User: Which surface does this minibinder cover on its target, the PTS glucose transporter subunit IIB from Mycoplasmatota?

Target: MTGKNKFKYYFLLISTFGLIKLRWKKYRQTEVKNKLTVKEQIDFDINELIQFLGGKDNITNTIATYSKIKISFKDKSLIQSKKIQTLNGVSGMVLQSQSITLVVGNNAKYIEQLLKEA

Starting binder: DELEEAIKQLLSLLIENLEEAIKDGEDIKSMTVSFKKHGISLDLIEDGDYIRLYVNYKGKRRLIEKSSSTFKFDEEELFKLILKAVQQ

Structure prediction before any mutation:
Amino acid sequence: MTGKNKFKYYFLLISTFGLIKLRWKKYRQTEVKNKLTVKEQIDFDINELIQFLGGKDNITNTIATYSKIKISFKDKSLIQSKKIQTLNGVSGMVLQSQSITLVVGNNAKYIEQLLKEA
Amino acid sequence: DELEEAIKQLLSLLIENLEEAIKDGEDIKSMTVSFKKHGISLDLIEDGDYIRLYVNYKGKRRLIEKSSSTFKFDEEELFKLILKAVQQ
Repeated sequence: MTGKNKFKYYFLLISTFGLIKLRWKKYRQTEVKNKLTVKEQIDFDINELIQFLGGKDNITNTIATYSKIKISFKDKSLIQSKKIQTLNGVSGMVLQSQSITLVVGNNAKYIEQLLKEA
Repeated sequence: DELEEAIKQLLSLLIENLEEAIKDGEDIKSMTVSFKKHGISLDLIEDGDYIRLYVNYKGKRRLIEKSSSTFKFDEEELFKLILKAVQQ
């Protein structure tokens, strides 16, 4: 049941959400303006973020998208998600089994660079 | 009001990240969406043949929706269900 049922699930999600997204546009955090005001400063210590992510060795990939940064990791048990939410400039969080996405505003690309260089 | 706006933003963030995961072909086992400001979060959990959406608010976890293979997200309906659940 898993393969075919998941395809139906995805199809229903896509067909239902397209029009709804247009109505909720003003409530979304993915404002186009974030690319116009990119700052090369962050309001938290990048080393604390790395520590709360379980250390450099737990991080497998980072991708900045819009005002969000998706960080892939090996071991979810090492992620201190409550502490990550206390960081200044992190306004929202999406935690999945092997990744965490942080809503960080116009600093997303800069944070991606800092994590890749660490 | 601020709570209603937070619920709308959480749903938007959940839907956006679900669409991205589907587009990338990711297997969605669980997804938790939360905002710092309001102490509210949504959990979407796949366990076997069912998908469950929970809201967590003020230390209480409530089931919003349980679905099987033909899951249908109506954002307006989900908003109303979540709002009702957090107001109890």

Expert: It covers an exposed strand and a nearby helical surface. The binder's first strand pairs with the backbone of target Ser91, Met93 and Leu95. Its first helix rests against target Val94, Val103 and Phe17, while binder glutamates form salt bridges with target lysines, including Lys68 and Lys70. All structures and outcomes here are computed predictions, untested by experiment.

User: Taking the best design so far as the incumbent, what does Phe79Tyr do?

Expert: The model finds binding about as likely as before, so the starting design stays. Neither ring makes a lasting target contact from the second helix. The binder shifts, and its Glu20 loses a salt bridge to target Lys68.

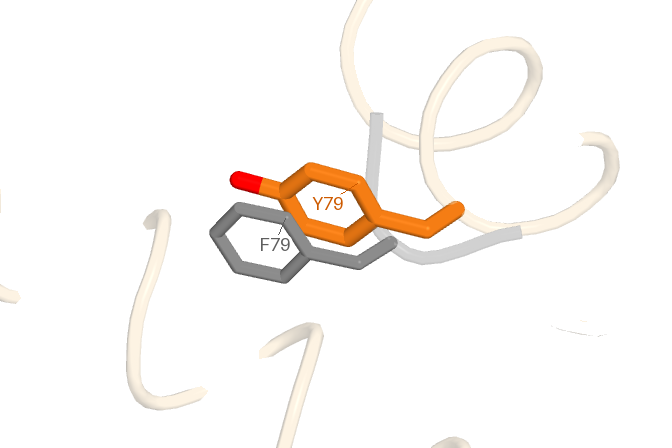
Phe79Tyr, with the old side chain gray and the new one orange; target residues, blue in the close-ups, are too distant to appear here. These views use one predicted model apiece and draw its polar contacts as dashes; the text goes by what most predictions agree on, which may be fewer bonds.

User: What about Lys8Phe, Asp27Val, Phe35Glu and Glu75Val together?

Expert: This variant is less likely to bind, by the model, and cannot be placed reliably. In the incumbent, Phe35 lies against target Gly92 and Glu75 against target Ile20, while the other two lack stable contacts. A charge replacing the ring at 35 may be costly, but no mutation is isolated.

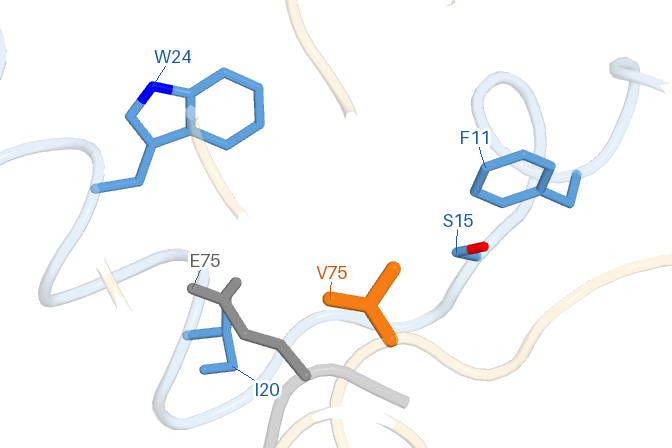
Glu75Val with target Phe11, Ser15, Ile20 and Trp24.

User: And Gln9Arg, Ser34Ala, Glu75Ile and Glu76Pro?

Expert: Predicted binding is essentially unchanged, so none is kept. Ala34 retains the backbone bond to target Met93 but lacks serine's hydrogen bond to target Gln85. Position 75 leaves target Ile20, positions 9 and 76 remain unengaged, and the binder's Glu20 bridge is lost again.

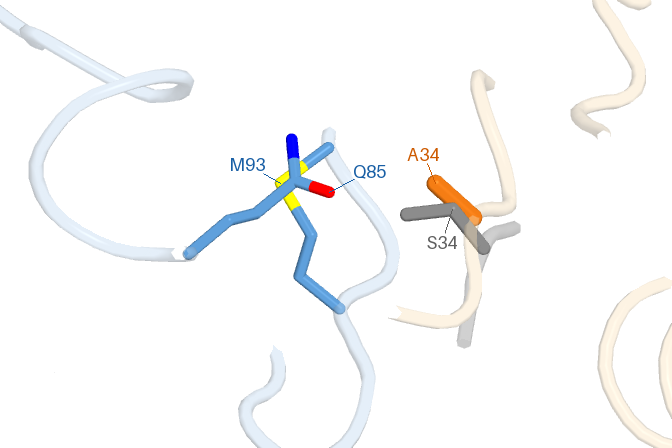
Ser34Ala with target Gln85 and Met93.

User: Does reversing a charge with Lys80Glu matter?

Expert: By the model, binding is about equally likely, and the incumbent stays. Neither residue holds the target. In the shifted pose, binder Lys36 settles against target Ser91 and binder Glu20 loses its bridge.

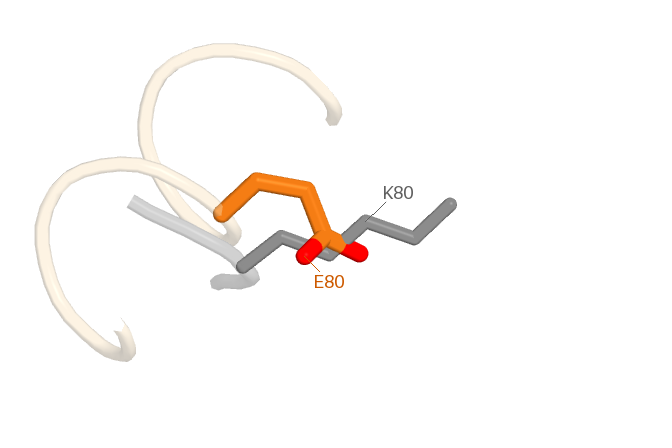
Lys80Glu, with no target residue near enough to draw.

User: How does Ile22Lys fare?

Expert: It comes out level in the predictions and is set aside. Neither side chain has a steady partner on the target. The pose moves and the binder's Glu20 bridge opens once more, suggesting that this design can spare it.

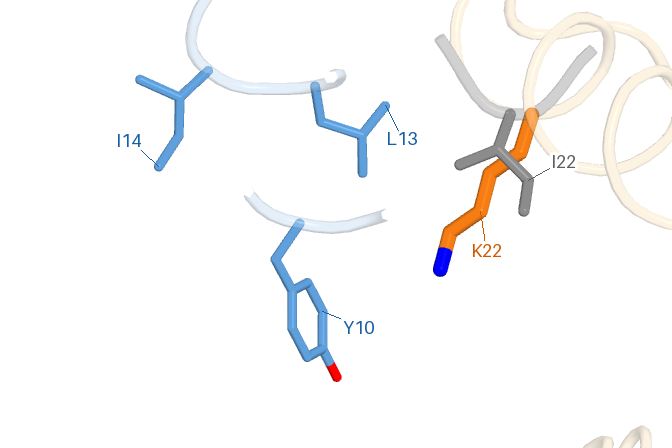
Ile22Lys with target Tyr10, Leu13 and Ile14.

User: What happens with Thr32Ile?

Expert: The variant is far more likely to bind, by the model, and becomes the incumbent. This strand position keeps its backbone bond to target Leu95 and now also nestles against target Met93 and Leu95. Isoleucine shares threonine's strand-friendly branching but is wholly nonpolar, which probably suits those neighbors.

As the binder shifts, its Asn17, Asp24 and Glu26 gain polar contacts with target Lys68, Lys70 and Ser99, respectively. Its Leu13 leaves target Val94 and Val103, and its Glu16 leaves target Lys68.

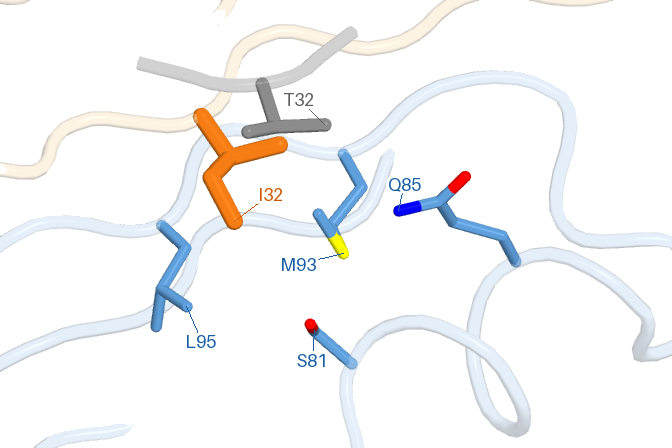
Thr32Ile with target Ser81, Gln85, Met93 and Leu95.

User: What do Gln9Trp, Glu46Gln, Phe73Leu and Glu75Tyr do from there?

Expert: The model rates binding less likely. Loop residue Phe73 touches target Leu13, and the smaller leucine does not; the other three positions lack lasting contacts before and after. Binder Asn17 gains target Val94, but binder Asp24, Glu26 and Phe35 each lose a contact. The missing ring may contribute, though its share is unknown.

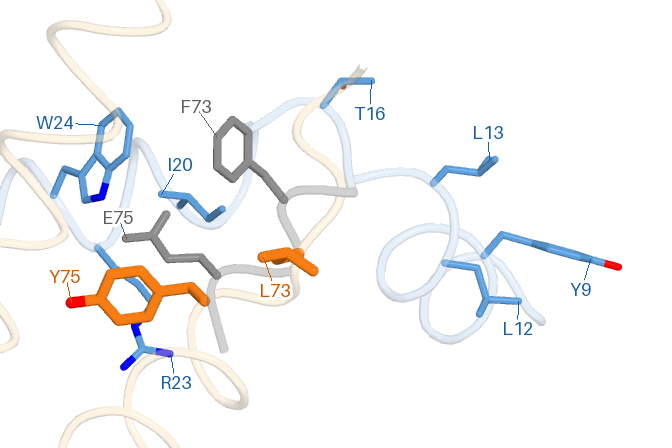
Phe73Leu and Glu75Tyr with target residues including Tyr9, Leu13 and Ile20.

User: How about Glu26Ser, Met31Tyr, Val33Gly and Phe35Tyr?

Expert: Binding becomes far less likely in the model, with no trustworthy pose. All four replace interface residues: Glu26 reaches target Lys70, Gln96, Gln98 and Ser99, Met31 meets target Gln96, Val33 covers target Val94, and Phe35 covers target Gly92 and Val103. Glycine may also loosen the strand, but the effects cannot be separated.

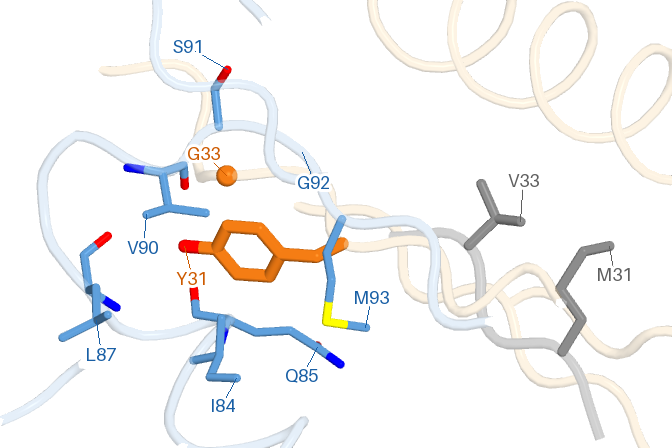
Met31Tyr and Val33Gly laid onto the incumbent's pose, with target residues including Gln85, Gly92 and Met93.

User: And Lys8Glu, Ala21Leu, Met31Val and Glu75Tyr?

Expert: That combination is predicted to be far less likely to bind, and its placement is uncertain. In the incumbent, Ala21 grazes target Val94 and Gln96, Met31 leans on that same glutamine, and positions 8 and 75 have no firm contact. Disturbed packing around target Gln96 is one possible cause.

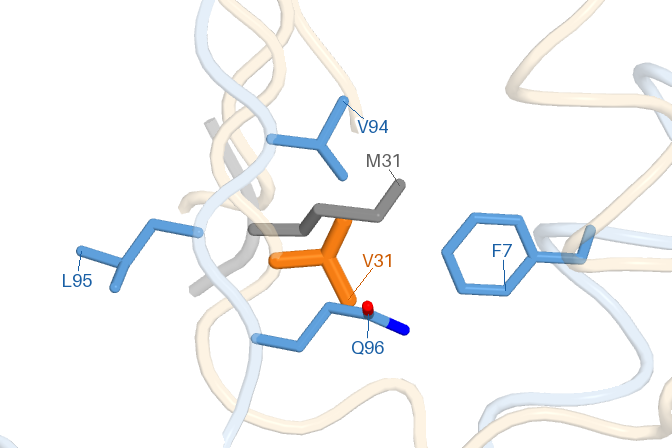
Met31Val with target Phe7, Val94, Leu95 and Gln96.

User: What does Asp43Glu do?

Expert: It makes binding far less likely, by the model. The aspartate on the second strand only brushes target Gln85, and the longer glutamate finds no stable partner, so local contacts explain little. The binder moves, losing the three polar contacts that came with Thr32Ile and recovering those of its Leu13 and Glu16.

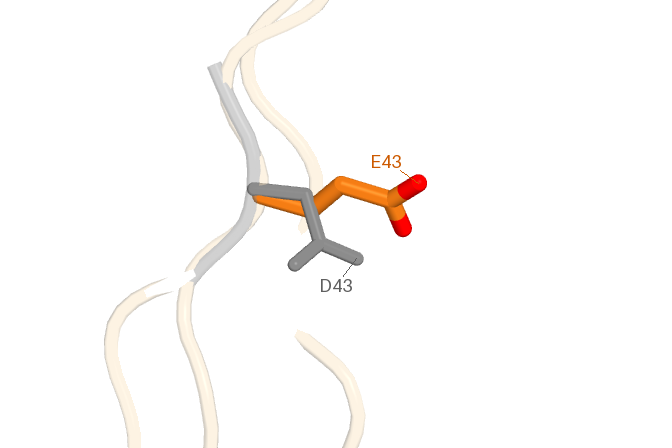
Asp43Glu, with the old binder laid onto the new pose and no target residue near enough to draw.

User: What about Ile28Val, Val33Ile, Ser34His and Ile51Ala?

Expert: The model makes this variant far more likely to bind, and all four mutations join the incumbent. Val28 gains a contact with target Tyr10, and Ile33 stays on target Val94. His34 gives up serine's hydrogen bond to target Gln85 but still rests against it, keeps the backbone pairing, and adds packing against target Met93. Position 51 remains unengaged.

Binder Glu19 and Ile22 also reach target Ile14, and binder Asn17 meets target Val94. Broader packing plausibly explains the gain, though no single mutation can take the credit.

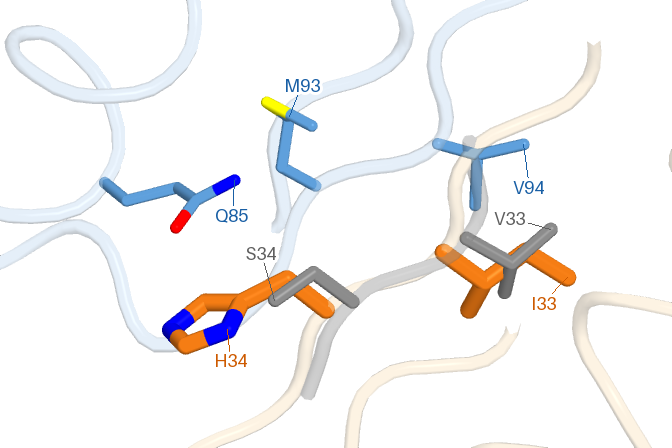
Ser34His and Val33Ile with target Gln85, Met93 and Val94.

User: How does Ala21Leu behave alone?

Expert: It is far less likely to bind than the incumbent, according to the model. Alanine's backbone hydrogen bond to target Gln96 disappears, and leucine merely skims target Val94 and Gln96. Binder Asp24 and Glu26 lose contacts too, suggesting that extra bulk displaces this end of the helix.

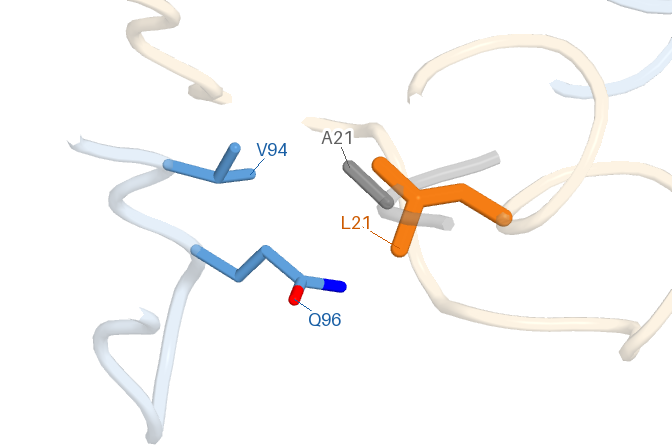
Ala21Leu with target Val94 and Gln96.

User: And His34Phe?

Expert: By the model, binding is far less likely, and no dependable pose emerges. Histidine lies against target Gln85 and Met93. Since serine and alanine are also accommodated in earlier designs, phenylalanine may be too large, or too nonpolar for its size, beside that glutamine.

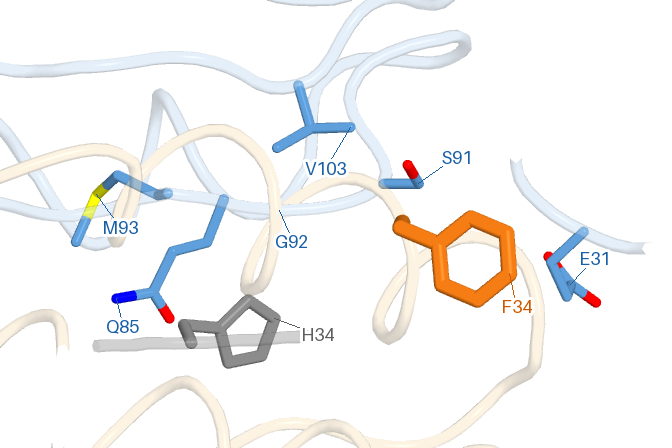
His34Phe laid onto the incumbent's pose, with target residues including Gln85 and Met93.

User: What comes of Ile15Phe?

Expert: The predicted chance of binding hardly moves, so isoleucine stays. Its contact with target Phe17 is lost, as are the binder's contacts with target Tyr10 through Val28 and with target Ile14. The contacts do not explain why this costs so little.

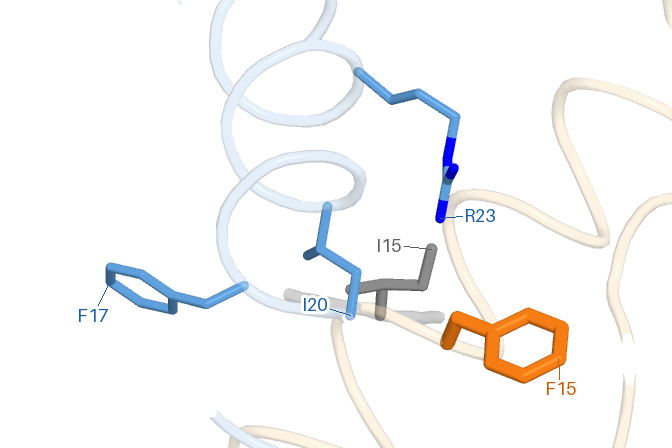
Ile15Phe with target Phe17, Ile20 and Arg23.

User: How about Ser30Val?

Expert: This variant is far less likely to bind in the model. The loop serine hydrogen-bonds to target Lys76 through both backbone and side chain, whereas valine has no hydroxyl and makes only glancing contact. That loss probably matters, although the shifted binder also gives up packing on target Phe17 and Ile14 while its Glu16 regains target Lys68.

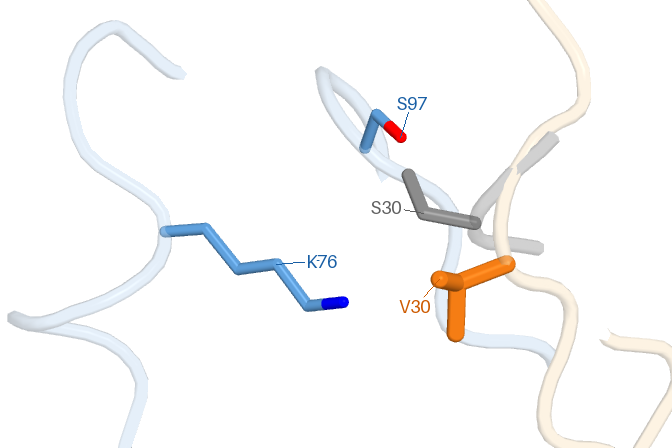
Ser30Val with target Lys76 and Ser97.

User: And Lys8Glu, Ile22Gln, Asp24Trp and Ser30Leu?

Expert: Together they leave binding far less likely, by the model. Position 8 trades packing on target Trp24 and Tyr27 for a salt bridge to target Arg23. Gln22 loses target Tyr10 and Ile14, Trp24 on the binder cannot bridge to target Lys70, and Leu30 touches target Lys76 without hydrogen bonding. This fits the Ser30Val result, but any of the four may contribute.

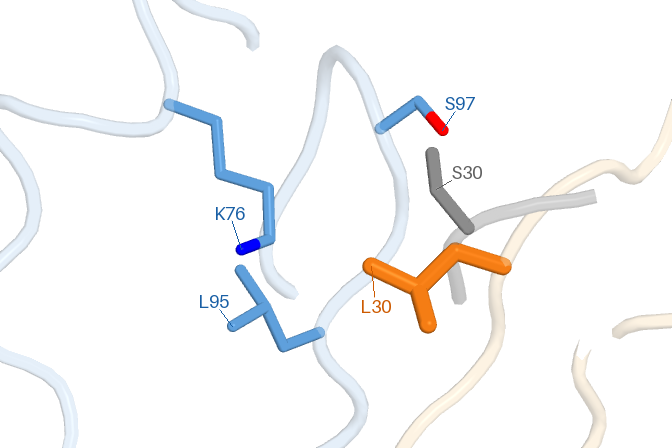
Ser30Leu with target Lys76, Leu95 and Ser97.

User: Which design is best overall?

Expert: The one carrying Thr32Ile plus Ile28Val, Val33Ile, Ser34His and Ile51Ala. It is predicted to be far more likely to bind than the start, with a confidently modelled interface.

Final binder: DELEEAIKQLLSLLIENLEEAIKDGEDVKSMIIHFKKHGISLDLIEDGDYARLYVNYKGKRRLIEKSSSTFKFDEEELFKLILKAVQQ

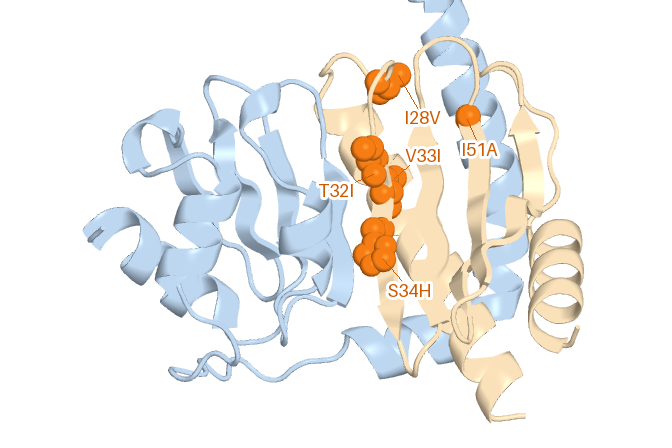
The final complex, with the target pale blue, the binder pale orange and side chains differing from the start as orange spheres.

User: So what does this target want from a binder?

Expert: The predictions favor a strand paired with target Ser91, Met93 and Leu95, carrying nonpolar side chains at binder positions 32, 33 and 35. Ile32 has the clearest individual support, and histidine fits at 34. Around that strand, they favor a small residue at 21, serine at 30 for target Lys76, and acidic residues at 24 and 26 for target Lys70 and Ser99. Binder Ile22, Val28 and Phe73 cover the target's helical surface, though their separate value is less certain.

The predictions argue against leucine at 21, valine at 30, phenylalanine at 34 and, for unclear reasons, glutamate at 43.